The starting design is a 75-residue minibinder directed at an HNH endonuclease family protein from an unclassified Bradyrhizobium.

Target sequence: MFFSLDELKQVRMVLESIEDHLRGWNGSKQGLGGERVSRAKLAIEHVMPRNWQQHWPVQGIDEEDRDRLIHTLGNLTLLTGKLNSTVSNGPWSGANSKRVGFEGHDVLILNRDLLKRGGSEWTDAAIRERTKSWCV

Starting binder sequence: GEEEYRRYASSLYGIFSLIVRLTGAPSASSRERARRLALLVHRHLARRIGPDSPAVKRFDARAFDALFDRARRDA

Modelled complex:
Amino acid sequence: MFFSLDELKQVRMVLESIEDHLRGWNGSKQGLGGERVSRAKLAIEHVMPRNWQQHWPVQGIDEEDRDRLIHTLGNLTLLTGKLNSTVSNGPWSGANSKRVGFEGHDVLILNRDLLKRGGSEWTDAAIRERTKSWCV
Amino acid sequence: GEEEYRRYASSLYGIFSLIVRLTGAPSASSRERARRLALLVHRHLARRIGPDSPAVKRFDARAFDALFDRARRDA
Repeated sequence: MFFSLDELKQVRMVLESIEDHLRGWNGSKQGLGGERVSRAKLAIEHVMPRNWQQHWPVQGIDEEDRDRLIHTLGNLTLLTGKLNSTVSNGPWSGANSKRVGFEGHDVLILNRDLLKRGGSEWTDAAIRERTKSWCV
Repeated sequence: GEEEYRRYASSLYGIFSLIVRLTGAPSASSRERARRLALLVHRHLARRIGPDSPAVKRFDARAFDALFDRARRDA
């Protein structure tokens, strides 16, 4: 599944709304963790990549279900700049990994959250749990 | 007036439809969770446009419920 251009804008708005909620920002609050990053340049990133087959073998889920799962809210985040393609398509851990890439973008609470949840691996269960956590 | 309201409601319909899809769960509890996220996003959009906007003021709780229920049925 791919997002249309309009859907990408909508996904971004949903994720920005979650970030504002996590920061306690509701239009009048300031200084609660300091929202100092421009929102105009945020990029959407799949934590488990769309090209998951090489580095993220399925475990107890069929590939069609995996392809749907990676487009759910718990597997999506915002970055202050795009990851290079090696990192973006890479495994969760290791030298050129997603975790290392996300550690460079932890100004957003969305990314601190996924780093905390991921630990040594990012799993189908972690995606489902994160989706549920956003639906307060 | 009416044209601005229709654009605002149409934009929210798209966002609500996306939220239902992105949350991916068929259970009754997942419907309530999707609704709460939709409310959070509605508040975010209203703040960006301006709470004094006629379209935002016109889009009340009943309009929200009707639009979200429609997006959920259509999903």

The binder lays its first two helices against the target. On helix 1, I15, L18, I19 and L22 cover a patch formed by target F3, Q10, V11, M13, V14 and L73, while R21 pairs with target E7. Helix 2 runs from the target's C-terminal residues, past its S17 and H21, to its acidic E16 and D20. All structures and binding effects described here, however plausible, are computed and have not been measured.

## Mutant 1: positions 33 and 36

After changing R to L at position 33 and R to K at position 36, the binder is predicted to bind more loosely. Both sit on helix 2. Position 33 trades target K132 for T131 and W134, and position 36 shifts from target V136 to C135. These contacts do not clearly explain the decline, and the starting design remains the parent sequence.

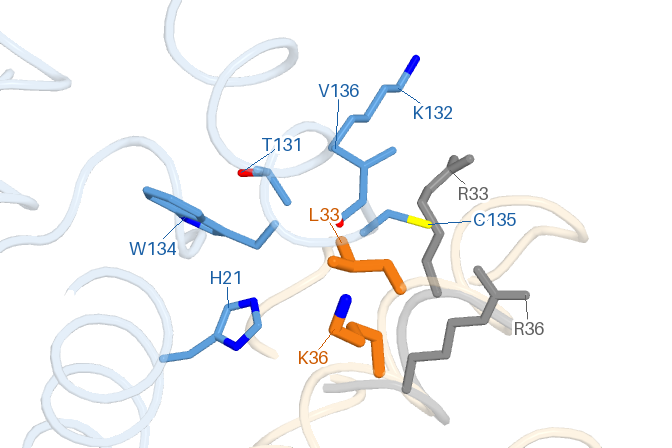
R to L at 33 and R to K at 36 near target T131, K132, W134, C135 and V136, with old side chains gray, new ones orange and target residues blue. These views use one predicted model apiece and draw its polar contacts as dashes; the text counts only contacts that most of the models share.

## Mutant 2: positions 33 and 40

Applied to the parent sequence, R to Q at position 33 with L to S at position 40 disfavors binding in the model. Q33 keeps target K132 but loses C135. The small S40 gives up packing against target S17 and H21 and hydrogen-bonds to the backbone of V136. Reduced packing at either position could be responsible, and neither change is kept.

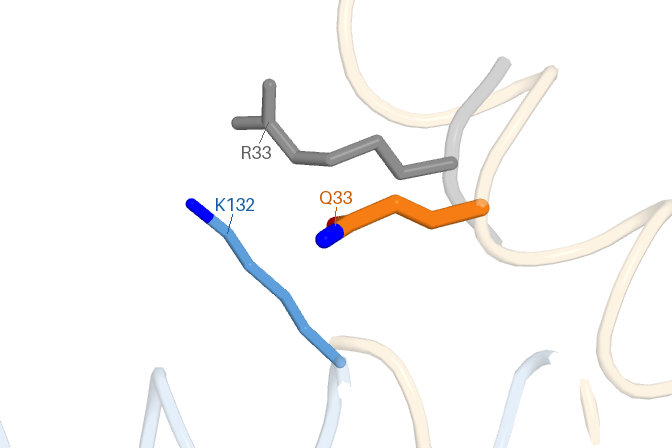
R to Q at 33 beside target K132, with the old binder laid onto the new pose.

## Mutant 3: position 22

Once L to V at position 22 is in the sequence, predicted affinity is essentially unchanged. Valine preserves the packing on target F3 and L73 and the backbone hydrogen bond to L73, so a shorter hydrophobic side chain seems sufficient. The parent sequence retains L22.

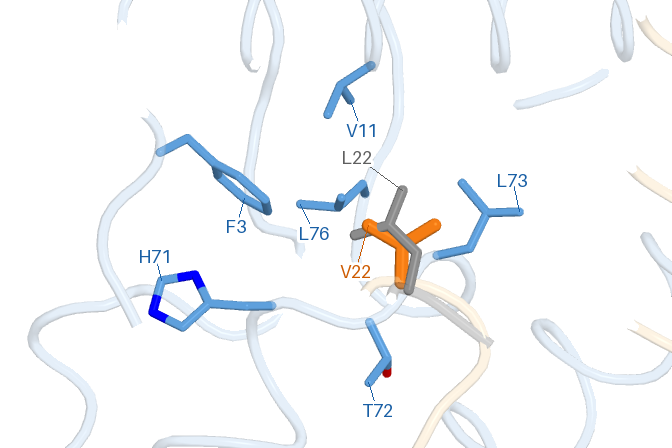
L to V at 22 near target F3, V11 and L73.

## Mutant 4: positions 15 and 18

In the presence of I to L at position 15 and L to N at position 18, modelled binding appears unaffected. L15 touches target Q10 and M13 just as isoleucine does. N18 keeps target Q10 but lets go of F3 and V11, suggesting that those hydrophobic contacts are dispensable in this setting. The pair is not adopted.

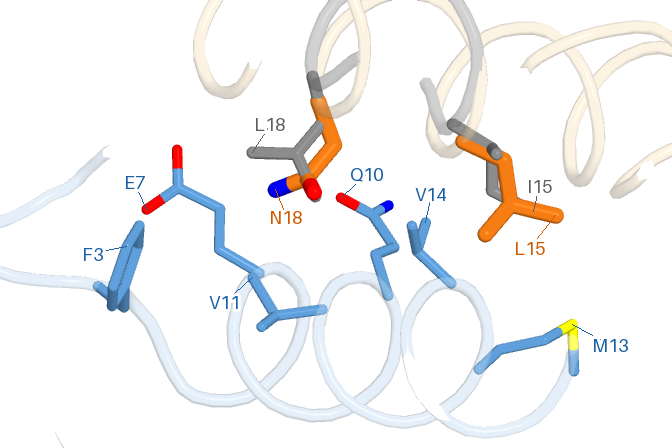
I to L at 15 and L to N at 18 near target F3, Q10, V11 and M13.

## Mutant 5: position 21

With R to V at position 21, the binder is expected to bind about as well as before. Valine loses both the salt bridge to target E7 and the packing on M1. Exposed ion pairs often contribute little because water competes for the charges, which may apply here. R21 stays.

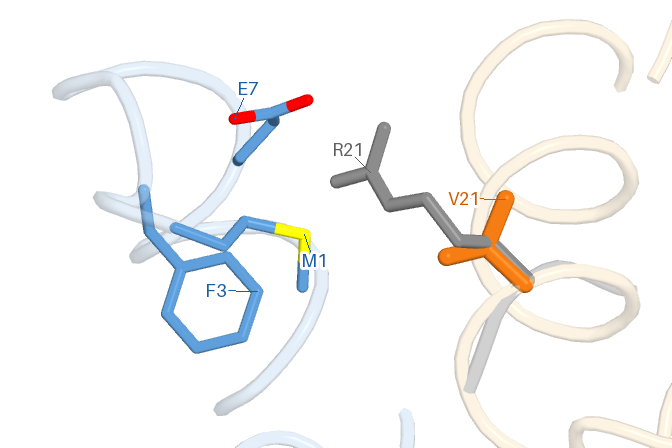
R to V at 21 near target M1, F3 and E7.

## Mutant 6: position 40

Once L to H at position 40 is made, the binder is predicted to grip the target more loosely than the parent sequence does. Histidine still meets target H21, but a backbone hydrogen bond replaces the packing on S17. Together with the serine of mutant 2, this suggests that a polar group is a poor substitute for aliphatic surface here. The change is dropped.

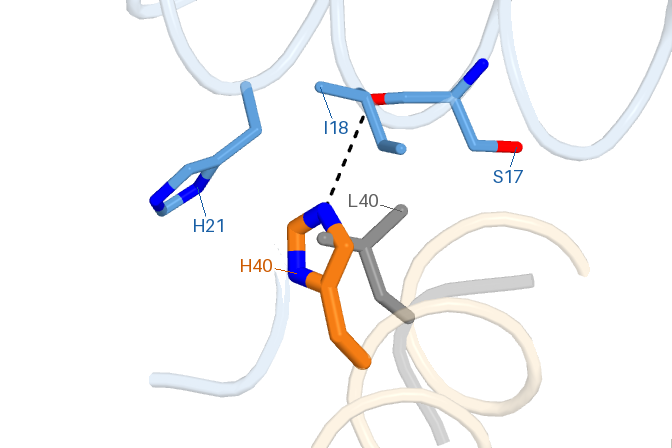
L to H at 40 near target S17, I18 and H21.

## Mutant 7: positions 14 and 48

After changing G to R at position 14 and R to Q at position 48, the binder is computed to bind much as before. Position 14 only grazes target Q10 with either residue. Q48 loses the salt bridge to target E16, so that bridge seems to matter little here, unless R14 compensates. The parent sequence is unchanged.

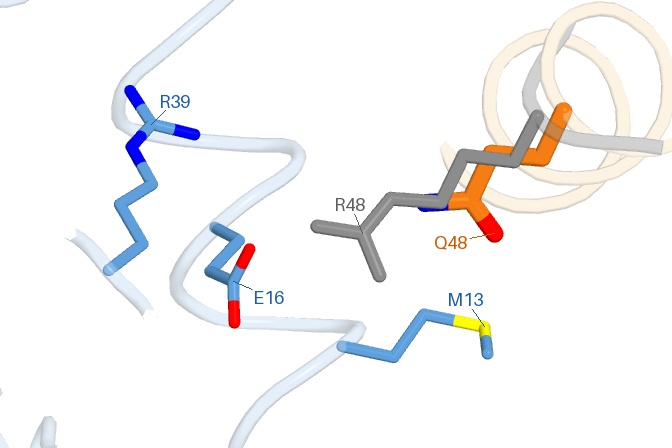
R to Q at 48 near target M13, E16 and R39.

## Mutant 8: position 11

Applied to the parent sequence, S to L at position 11 is predicted to favor binding. Serine makes no lasting contact from this helix 1 site, whereas leucine reaches target M13, a natural hydrophobic partner. On helix 2, V41 gains target S17 and R48 gains a salt bridge to target D20, so the benefit may extend beyond the new side chain. This mutant becomes the parent sequence.

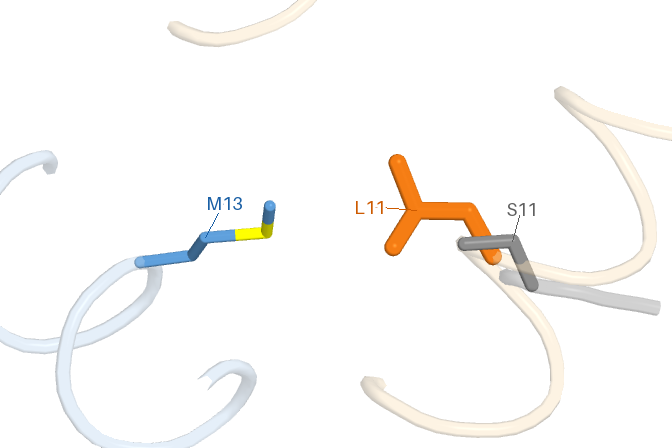
S to L at 11 beside target M13.

## Mutant 9: position 18

Once L to F at position 18 is in the sequence, predicted affinity is much lower. The ring keeps target Q10 and reaches F3 and E7, but loses V11. Binder L22 also loses its backbone hydrogen bond to target L73. Since the smaller asparagine is tolerated in mutant 4, the likely problem is bulk that displaces this end of helix 1. L18 stays.

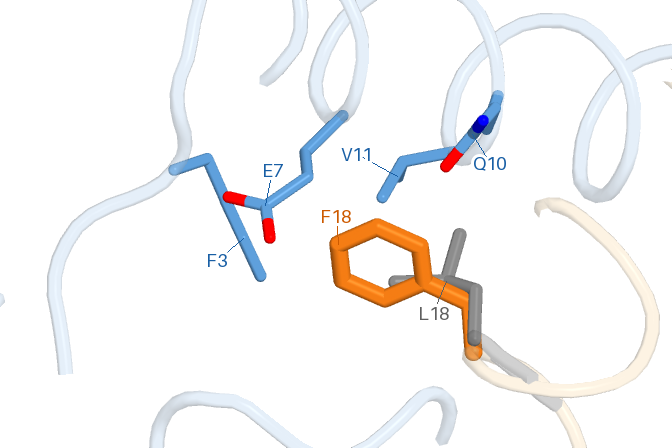
L to F at 18 near target F3, E7, Q10 and V11.

## Mutant 10: position 48

In the presence of R to Q at position 48, modelled binding appears greatly diminished. In the current parent sequence, R48 bridges target E16 and D20 and hydrogen-bonds to the E16 backbone, despite the like charge of target R39 nearby. Neutral glutamine holds none of these. The contrast with mutant 7 suggests that arginine matters more once it engages D20, although that mutant also carries R14. The change is discarded.

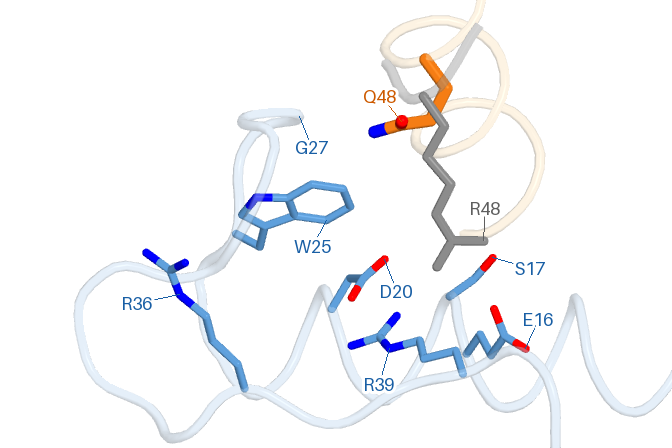
R to Q at 48 near target E16, D20 and R39.

## Mutant 11: positions 48 and 62

With R to Q at position 48 and R to S at position 62, the binder is expected to bind far worse. Position 62, on helix 4, has no stable contact with the target before or after. Q48 again abandons target E16 and D20, and mutant 10 shows that this change alone can produce a large drop. Neither is carried forward.

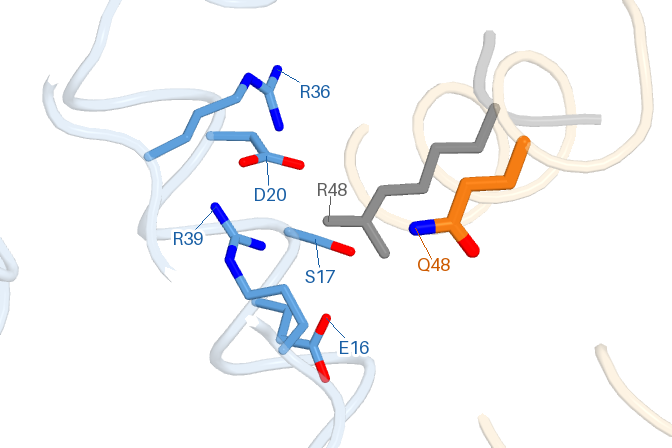
R to Q at 48 near target E16, S17, D20 and R39.

## Mutant 12: positions 22 and 45

Once L to A at position 22 and L to A at position 45 are made, the predicted grip is far looser than that of the parent sequence. Unlike valine, A22 loses target F3 and the backbone hydrogen bond to L73. Position 45 is marginal to the interface with either residue. Alanine may be too small at 22, though a cost at 45 cannot be excluded. Both leucines stay.

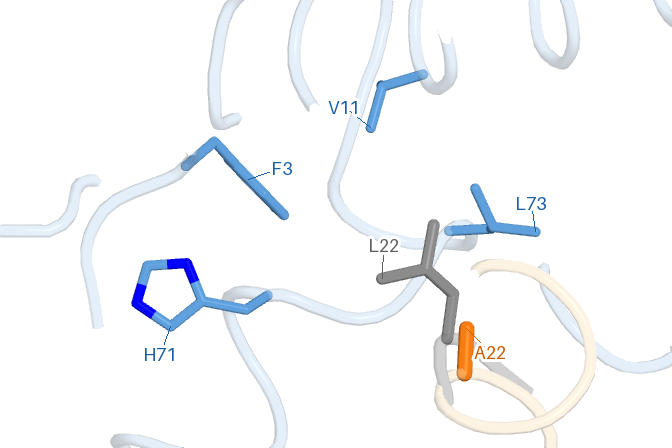
L to A at 22 near target F3, V11 and L73.

## Mutant 13: positions 18 and 44

After changing L to P at position 18 and H to R at position 44, the binder is predicted to bind much more loosely. P18 loses target V11, and proline tends to distort helices. R44 forms salt bridges with target E16 and D20, but leaves H21 and approaches the positive R39. Binder L11 also loses target M13. The effects cannot be separated, and the pair is rejected.

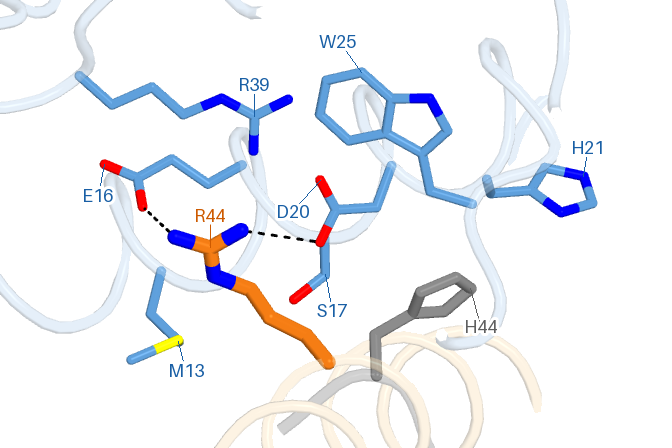
H to R at 44 near target E16, S17, D20, H21 and R39.

## Mutant 14: position 36

Applied to the parent sequence, R to F at position 36 is roughly neutral for computed binding. Phenylalanine exchanges a hydrogen bond to the backbone of target V136 for broader packing on H21, W134, C135 and V136. Meanwhile, binder L11 loses target M13, and binder L40 and V41 lose S17, so gains and losses may cancel. R36 stays.

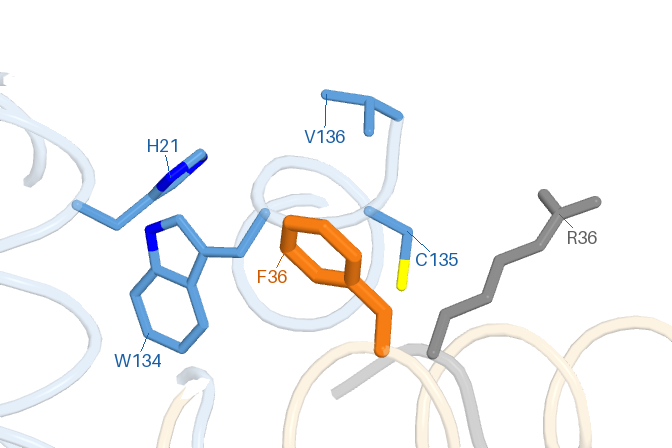
R to F at 36 near target H21, W134, C135 and V136.

## Mutant 15: positions 15 and 40

Once I to L at position 15 and L to I at position 40 are in the sequence, predicted affinity is higher. L15 keeps target Q10 and M13, while I40 keeps H21 and releases S17. Nearby, binder R36 gains packing on target C135, and binder L37 on W134. These isomeric swaps may refine the fit, though neither is tested alone. Both enter the parent sequence.

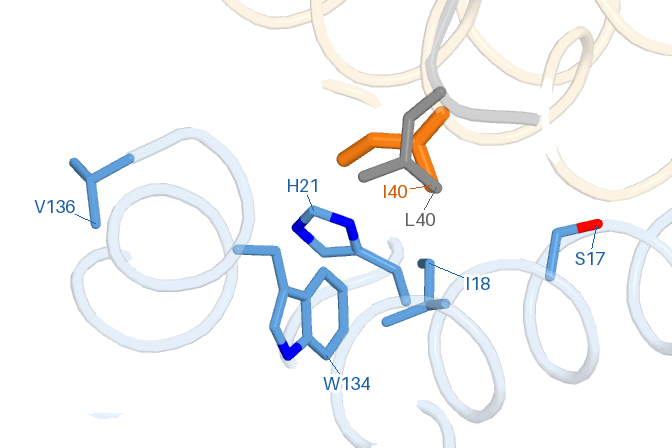
L to I at 40 near target S17, I18, H21 and W134.

## Mutant 16: positions 21 and 48

In the presence of R to N at position 21 and R to Y at position 48, modelled binding appears sharply diminished. The salt bridges to target E7 and D20 disappear, and neither new residue makes a steady contact. Mutants 5 and 10 point to position 48 as the likelier cause. Neither change is kept.

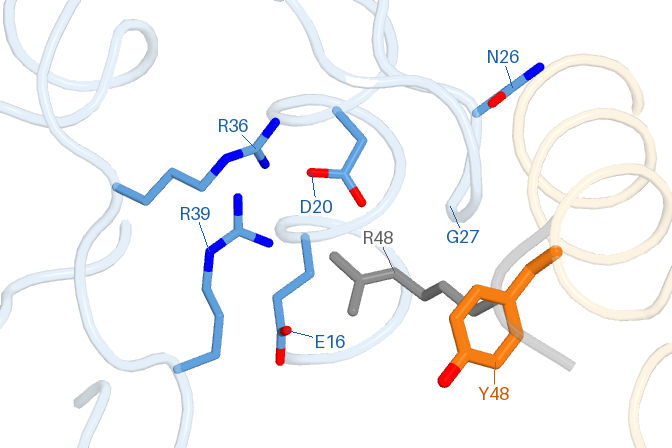
R to Y at 48 near target E16, D20 and R39.

## What the target wants

The best design is mutant 15, which carries S to L at position 11, I to L at position 15 and L to I at position 40. It is predicted to bind far better than the starting design, with a confidently modelled interface.

Final binder sequence: GEEEYRRYASLLYGLFSLIVRLTGAPSASSRERARRLALIVHRHLARRIGPDSPAVKRFDARAFDALFDRARRDA

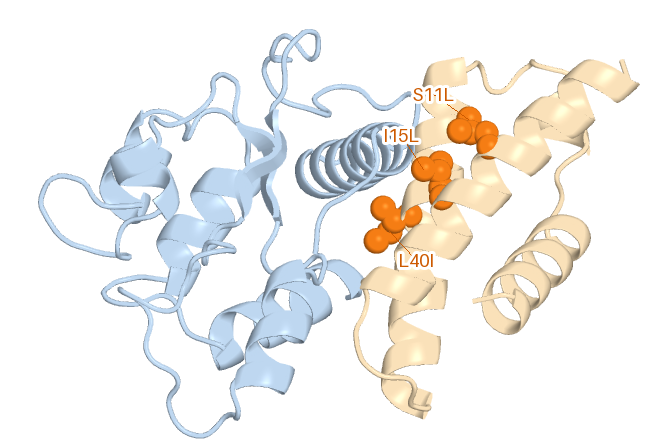
The final complex, with the target pale blue, the binder pale orange and the side chains that differ from the start as orange spheres.

On helix 1, the predictions favor aliphatic side chains: leucine at 11 against target M13, leucine or isoleucine at 15 against Q10 and M13, and leucine or valine at 22 against F3 and L73. Position 18 suits leucine and appears to tolerate asparagine, while the charge at 21 seems optional.

On helix 2, they favor isoleucine or leucine at 40 against target H21, and arginine at 48 paired with target D20. Binder L37, V41 and H44 line the interface between and around these sites, and R33 and R36 meet the target's C-terminal end, where 36 also accepts phenylalanine.

The predictions argue against an aromatic ring at 18, a polar residue at 40, and a neutral residue at 48 once it engages target D20. Proline at 18, arginine at 44, alanine at 22 or 45, and replacements at 33 are also suspect, although each is seen only alongside another change.